Engineer: The target is a T9SS type B sorting domain-containing protein from Flavobacteriaceae, possibly just one domain of it.

Target sequence: DKNGCLPDATLEISVIQYPKFFTPNGDGNNDTWRIKGANSSFYPSSNITIFNRYGKTVAIVPIDNIGWDGTYKGKVLPSNDYWFKIQLVDRKGKIHQHQGHFSLLRR

Starting antibody Fv: VH: QVQLVQSGAEVKKPGASVKVSCKGSGYTSDILVTHWVRQAPGQRLEWIGEIIVNFGIPRYNQKFKGRVTLTVDISASTAYMELSSLRSEDTAVYYCARRKLGSRGSEIWGQGTLVTVSS VL: DVVMTQSPLSLPVTPGEPASISCRSSQSVVDDFGDIYLNWYLQKPGQSPQLLIYGLSNRASGVPDRFSGSGSGTDFTLKISRVEAEDVGVYYCMQLSYEPHTFGQGTKVEIK

Computed backbone of the complex, before any changes:
């Protein structure tokens, strides 16, 4: 950890990790999409907005939730690429943003 | 200043390629989608494809059968459209348009680039 | 490909009066989730297209409230409640529900 050698107590080193795909088929493996590396103790009230290719929000998921199951309005979404933005709001009110994409795969 | 700036007009022979650039104002942290559309003389607008600028992920109108390549240079805030194996029916004004992925109502357009294909 | 058909193709207007432009799709543009991806654009003389309406009925940024969109799964309407001289140009509908995304042939609005 390059930044973690001598951090003070308020410094957080956050490496956002996320799967490049998930398979919401109920087999217990990769059934939800969620991020890792963000801590709600440091980022209260932070969430993830997930978009389809047209820019429509299809999900809003808290950062420490079990993740997104690939549904929208109660129906499964098709296999496709999806995009996300993460808005992390630290306890001082500063906003940190991250973004990326992933694939939803169905058979 | 809210308009995209495209490269200048080009005259090409059949079989050649053209590469049109589309430069926006500075890159932000938001995900940007660039669309490419053309308009042949007296014809309706035609969608060519789109590319997600921050990640370089393109989607193409299959009508062009692999003749089109969309790319981005994130550091230059510039998207490119290259159309190969040009035909006379490719004569058109080519436009780029950009929006933020999560903000569908703020779409802005370039000024257009005339590409003329003639022997 | 989804074919978008506009009518009328030419629409002479008198400033101050309403105008209405129709767009019909060859198949429903309502997706499996009930969302409609239908846009309207205006291309003023000598200019690039500009977005007026997205998602059937939402006005784009800076678009006056005299413009409104409505419709069903195959029949769509753009209305201008009180036409102004600056509203001249060619209006296009566009569906984005299916690839390739497709435009109507355009409706030329001009002052009579």
């Amino acid at each position: 950890d390059k930044n973690g050698c001598l951090p003070d107590a308020t410094l957080e080193i956050s490496v956002i990790q996320y799967p490049k795909f998930f398979t919401p088929n109920g087999d217990g493996n990769n059934d939800t999409w969620r991020i890792k590396g963000a801590n709600s103790s440091f980022y209260p009230s932070s969430n993830i907005t997930i978009f389809n290719r047209y820019g429509k929000t299809v999900a809003i998921v808290p950062i420490d939730n079990i993740g997104w199951d690939g549904t929208y309005k109660g129906k499964v979404l098709p296999s496709n690429d999806y995009w996300f933005k993460i808005q992390l709001v630290d306890r001082k009110g500063k906003i940190h943003q991250h973004q990326g994409h992933f694939s939803l795969l169905r058979r | 200043q809210v308009q995209l700036v495209q490269s200048g007009a080009e005259v090409k022979k059949p079989g050649a390629s053209v590469k049109v650039s589309c430069k926006g104002s500075g890159y932000t942290s938001d995900i940007l989608v660039t669309h490419w559309v053309r308009q042949a003389p007296g014809q309706r607008l035609e969608w060519i494809g789109e590319i997600i600028v921050n990640f370089g992920i393109p989607r193409y109108n299959q009508k062009f059968k692999g003749r089109v390549t969309l790319t981005v240079d994130i550091s230059a805030s510039t998207a490119y459209m290259e159309l190969s194996s040009l035909r006379s029916e490719d004569t058109a004004v080519y436009y780029c348009a950009r929006r933020k992925l999560g903000s569908r109502g703020s779409e802005i357009w370039g000024q257009g680039t005339l590409v003329t294909v003639s022997s | 490909d989804v074919v978008m058909t506009q009518s009328p193709l030419s629409l002479p207007v008198t400033p101050g009066e309403p105008a209405s432009i129709s767009c019909r799709s060859s198949q429903s543009v309502v997706d499996d989730f009930g969302d409609i991806y239908l846009n309207w654009y205006l291309q003023k003389p000598g200019q690039s297209p500009q977005l007026l309406i997205y998602g059937l009925s939402n006005r784009a940024s800076g678009v006056p409230d005299r413009f409104s969109g409505s419709g069903s799964g195959t029949d769509f309407t753009l209305k201008i409640s009180r036409v102004e001289a600056e509203d001249v140009g060619v209006y296009y509908c566009m569906q984005l529900s299916y690839e390739p995304h497709t435009f109507g042939q355009g409706t030329k609005v001009e002052i009579k």

Where does the antibody sit?

Analyst: On strands bearing Trp83, Lys85, Gln99 and His101, and on loops around Tyr54 and Tyr72. Target residues have no prefix, while H: and L: mark the heavy and light chains, each numbered sequentially. Every structure and binding effect here comes from a computational prediction, and none is measured.

Engineer: We'll call the best design so far the reference, beginning with this one. What do the swaps L:Y37W, L:L96V and L:H101W do together?

Analyst: In CDR-L1, L:Tyr37 hydrogen-bonds to Asn52 and lies against Tyr54 and Lys56. In CDR-L3, L:Leu96 meets Tyr54 through packing and a backbone hydrogen bond, while L:His101 only grazes it. The variant is predicted to weaken binding. Its pose is too uncertain to read, and no single swap can be blamed.

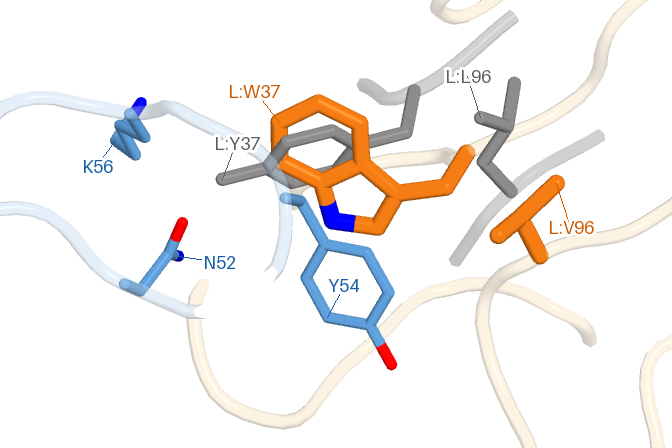
L:Y37W and L:L96V beside Asn52, Tyr54 and Lys56, with old side chains gray, new ones orange and target residues blue. Dashes in these pictures mark polar contacts in a single prediction; the discussion ignores those that don't recur across predictions.

Engineer: What about L:F33Y?

Analyst: L:Phe33, in CDR-L1, nestles among Tyr72, Lys75, Val76, Leu77 and Pro78. Predicted binding is about the same, so the reference stands. Keeping an aromatic ring may be enough, though the tyrosine cannot be placed reliably.

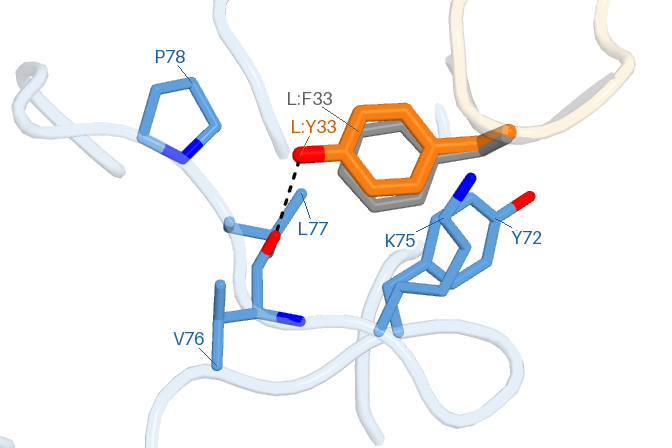
L:F33Y with target residues Tyr72, Lys75, Val76, Leu77 and Pro78.

Engineer: And H:I57L?

Analyst: H:Ile57, in CDR-H2, rests on the target's His101. The swap is computed to be unfavorable. No dependable pose emerges, but since both side chains are similarly hydrophobic, isoleucine's branching near the backbone may matter.

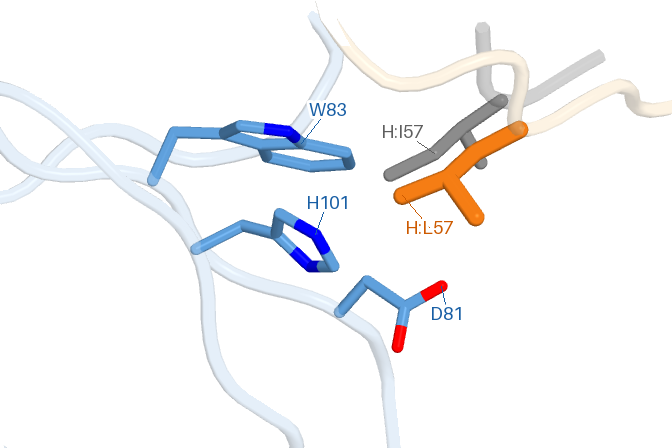
H:I57L with target residues Asp81, Trp83 and His101.

Engineer: How does H:L101Y fare?

Analyst: H:Leu101, in CDR-H3, sits against Gly55 and Trp83. Tyrosine is expected to reduce affinity, so leucine stays. The new contacts are uncertain; perhaps a larger ring with a polar tip fits poorly so close to the target's backbone.

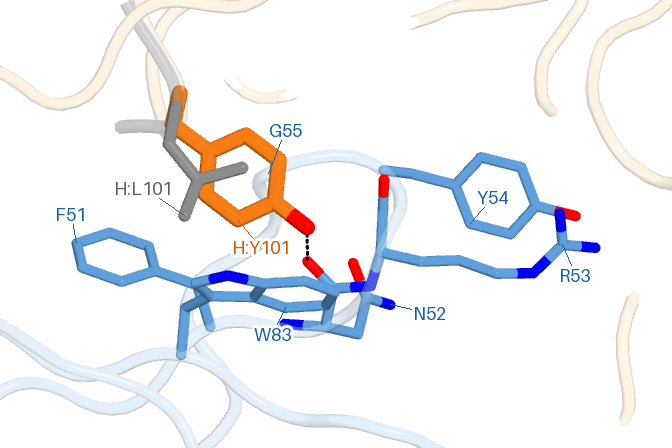
H:L101Y with target residues Phe51 through Gly55 and Trp83.

Engineer: Suppose H:I52V, H:F55M and H:R104Y come together.

Analyst: In CDR-H2, H:Ile52 and H:Phe55 both contact Trp83, and the phenylalanine also covers Gly100 and His101. H:Arg104, in CDR-H3, lies on Gly55, near the like charge of Lys56. This set is predicted to impair binding and gives no trustworthy pose. Thinner packing around Trp83 could contribute, but the swaps cannot be separated.

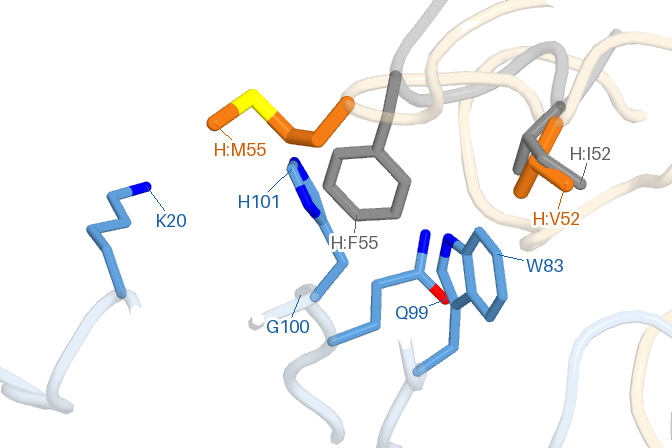
H:F55M and H:I52V laid onto the earlier design's pose, with target residues Lys20, Trp83, Gln99, Gly100 and His101.

Engineer: What of H:I31H with H:F55Y and H:R104E?

Analyst: H:Ile31, in CDR-H1, leans on Trp83 and Gln99, and the other two have the contacts just described. The combination is computed to be unfavorable, leaving the starting design as the reference. Glutamate should remove any repulsion from Lys56, but without a reliable pose, contacts cannot explain the net loss.

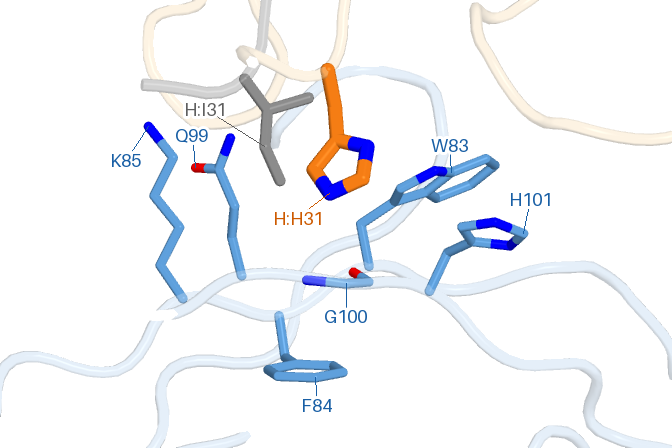
H:I31H with target residues including Trp83, Lys85 and Gln99.

Engineer: What happens with H:G102D?

Analyst: H:Gly102, in CDR-H3, only brushes Phe51 and Gly55. Aspartate is predicted to strengthen binding, and this variant becomes the reference. The new side chain packs against Phe51 and Lys85 and forms a salt bridge with that lysine, which likely explains the gain. H:Arg104 also leaves Gly55 and the like charge of Lys56.

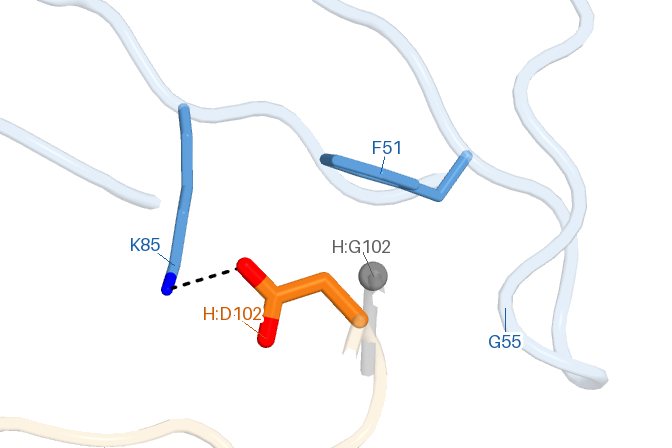
H:G102D with target residues Phe51, Gly55 and Lys85.

Engineer: From there, what does L:L96G do?

Analyst: In this reference, L:Leu96 makes only marginal contact with Tyr54. Computed binding is essentially unchanged, and the swap is not kept. Glycine skims Tyr54 too, suggesting that the leucine side chain adds little. Elsewhere, H:Ile31 gains packing on Lys85, while H:Glu50 loses its salt bridge to Arg53.

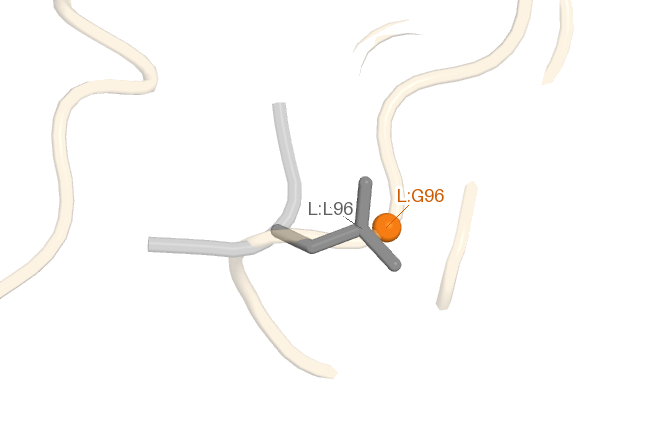
L:L96G, with no target residue near enough to draw.

Engineer: And H:D30S?

Analyst: H:Asp30, in CDR-H1, pairs with Lys85 in the starting design but now hardly reaches it or Gln99. Affinity is expected to hold about level, so the reference stays. Serine just grazes Gln99. With H:Asp102 engaging Lys85, another acid may be dispensable.

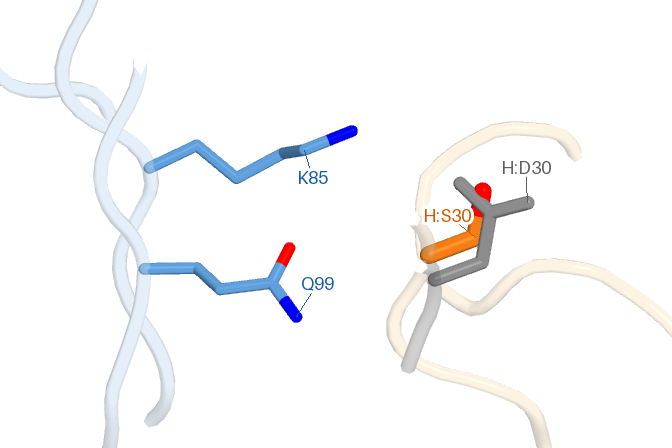
H:D30S with target residues Lys85 and Gln99.

Engineer: How about H:F55L by itself?

Analyst: H:Phe55 spans Trp83, Gly100 and His101. The swap is computed to be roughly neutral and is not carried forward. Leucine keeps only the Trp83 contact, so the ring's wider coverage seems to be worth little.

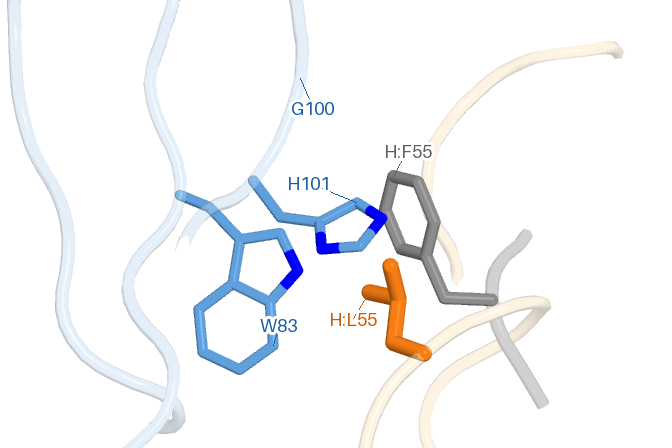
H:F55L with target residues Trp83, Gly100 and His101.

Engineer: What does L:F33N do?

Analyst: L:Phe33 still lies among Tyr72 and Lys75 through Pro78, with a backbone hydrogen bond to Lys73. Asparagine is predicted to weaken binding. It scarcely reaches Leu77, and nearby L:Asp35 loses its hydrogen bond to Tyr72 and its salt bridge to Lys73. Since tyrosine is tolerated here, this largely nonpolar patch probably needs a broad ring that a small amide cannot replace.

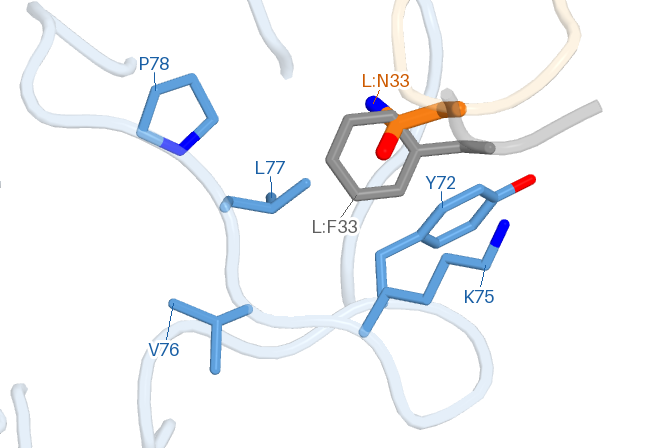
L:F33N with target residues Tyr72, Lys75, Val76, Leu77 and Pro78.

Engineer: And L:D31L?

Analyst: L:Asp31, in CDR-L1, has no consistent contact with the target. The swap is expected to enhance affinity and joins H:G102D in the reference. Leucine settles against Tyr54, and L:Ser97 gains a backbone hydrogen bond to the same residue. A nonpolar side chain plausibly suits that ring better than a carboxylate, enough to offset losses such as the salt bridge from H:Glu50 to Arg53.

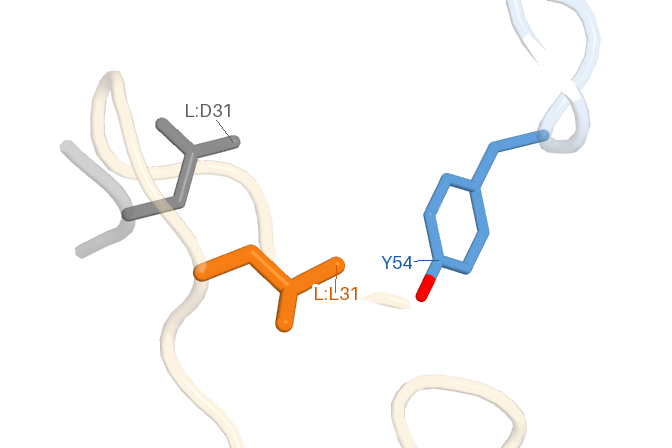
L:D31L with target residue Tyr54.

Engineer: What about H:S29T, H:F55E and L:L96G together?

Analyst: H:Ser29, in CDR-H1, now hydrogen-bonds to Gln97. H:Phe55 covers Trp83 and Gln99 through His101, and L:Leu96 lightly touches Tyr54. The trio is predicted to improve binding, and all three swaps enter the reference.

H:Glu55 forms a salt bridge with Lys20 while staying against His101, whereas H:Thr29 and L:Gly96 make only glancing contacts. H:Asn54 adds a backbone hydrogen bond to His101, and H:Ile52 reaches Arg53. The new charge pair is a plausible contributor, but no variant isolates it.

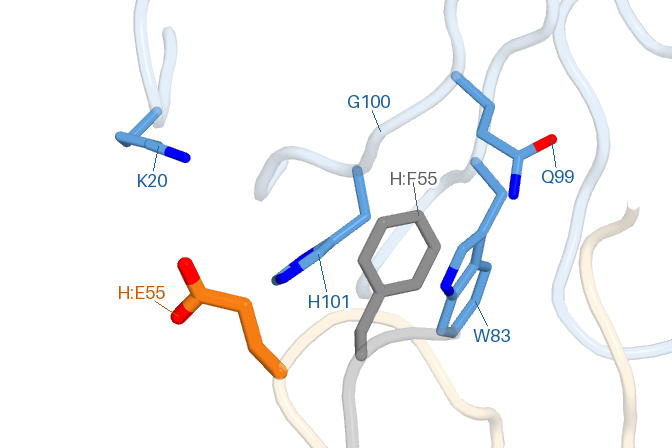
H:F55E with target residues Lys20, Trp83, Gln99, Gly100 and His101.

Engineer: How does H:Y27E compare?

Analyst: H:Tyr27, in CDR-H1, has just a faint contact with Gln99. Predicted binding hardly moves, so tyrosine remains. Glutamate finds no steady partner, although H:Thr29 picks up hydrogen bonds to Gln97 and Gln99. The position appears peripheral.

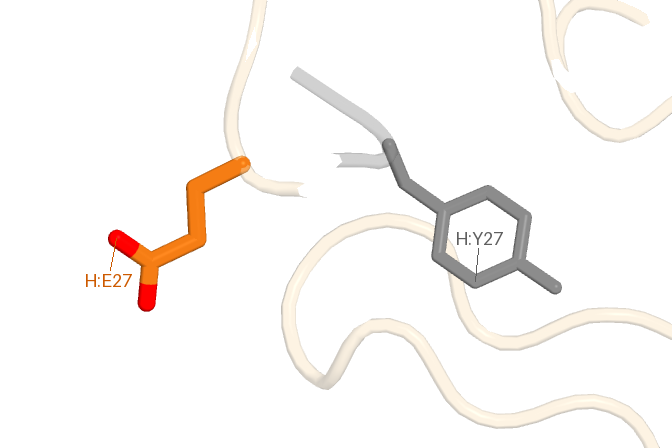
H:Y27E with the old binder laid onto the new pose and no target residue near enough to draw.

Engineer: And H:I52H with H:E55Y and L:S97M?

Analyst: H:Ile52 rests on Arg53 and Trp83, H:Glu55 pairs with Lys20 and touches His101, and L:Ser97, in CDR-L3, has its backbone hydrogen bond to Tyr54. This variant is predicted to impair binding severely, and the reference holds.

H:Tyr55 actually packs along Trp83 and Gln99 through His101, hydrogen-bonding to Gln99 and Gly100, and L:Met97 keeps its bond while adding packing on Tyr54. However, the Lys20 salt bridge is gone, H:His52 retains only Trp83, and the hydrogen bonds from H:Asn54 to His101 and from H:Arg104 to Tyr54 disappear. Those losses may outweigh the extra packing, though each swap's share is unknown.

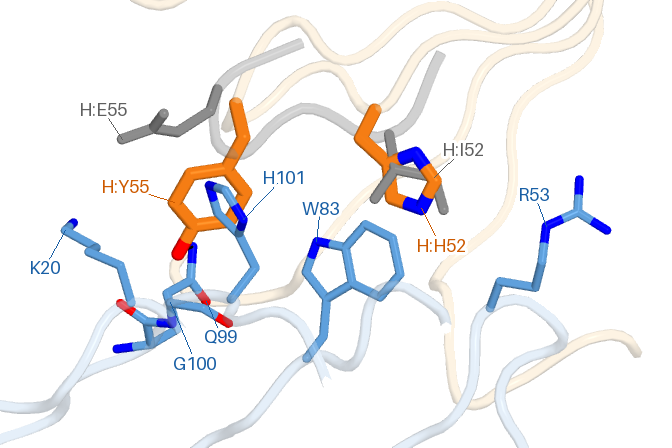
H:E55Y and H:I52H with target residues including Lys20, Arg53, Trp83 and His101.

Engineer: What does H:D102L do?

Analyst: H:Asp102 lies against Phe51 and holds its salt bridge to Lys85. Leucine is expected to reduce affinity, so aspartate stays. The leucine contacts Phe51, Gly55 and Lys85 but cannot pair with a charge. With both glycine and leucine trailing aspartate, charge probably matters more here than filling space.

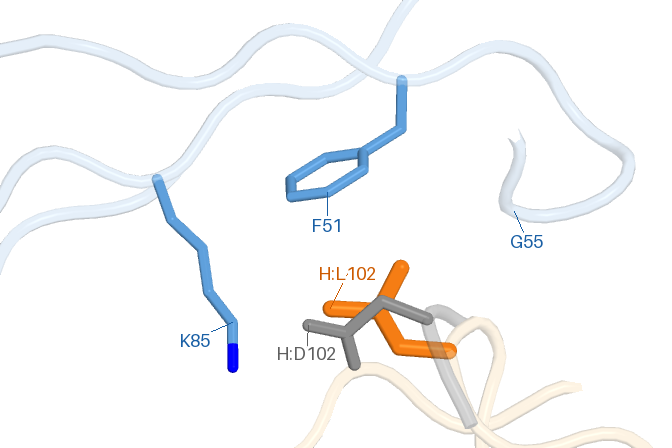
H:D102L with target residues Phe51, Gly55 and Lys85.

Engineer: Which design comes out best overall?

Analyst: The one carrying H:S29T, H:F55E, H:G102D, L:D31L and L:L96G. It is predicted to bind far better than the start, with moderate confidence in the modelled interface.

Its sequence: VH: QVQLVQSGAEVKKPGASVKVSCKGSGYTTDILVTHWVRQAPGQRLEWIGEIIVNEGIPRYNQKFKGRVTLTVDISASTAYMELSSLRSEDTAVYYCARRKLDSRGSEIWGQGTLVTVSS VL: DVVMTQSPLSLPVTPGEPASISCRSSQSVVLDFGDIYLNWYLQKPGQSPQLLIYGLSNRASGVPDRFSGSGSGTDFTLKISRVEAEDVGVYYCMQGSYEPHTFGQGTKVEIK

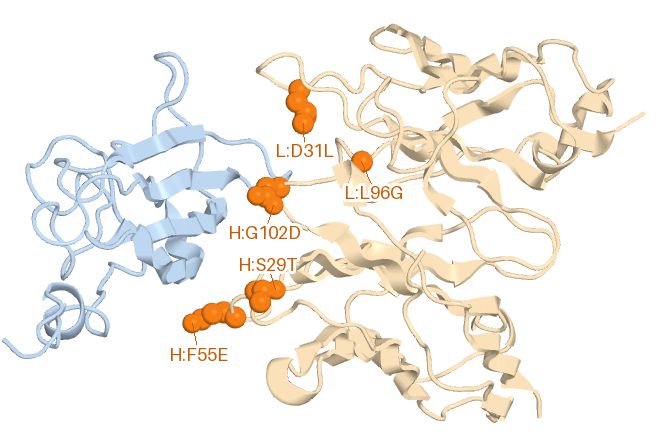
The whole final complex, with the target pale blue, the binder pale orange and side chains that differ from the start as orange spheres.

Engineer: So what does this target want from a binder?

Analyst: The predictions favor acids placed within reach of its lysines: most clearly H:Asp102 at Lys85, and more tentatively H:Glu55 at Lys20 and L:Asp35 at Lys56. They also favor an aromatic ring at L:33 against Tyr72 and Leu77, and a nonpolar side chain at L:31 against Tyr54. Aliphatic residues at H:31, H:52 and H:101 surround Trp83, though only H:101 is varied alone.

They argue against a small polar residue at L:33, tyrosine at H:101, leucine in place of H:Ile57, and losing the charge at H:102. H:27, H:30 and L:96 look more forgiving. Extra packing is a poor bet here when it costs a well-placed salt bridge to Lys85 or, less certainly, Lys20.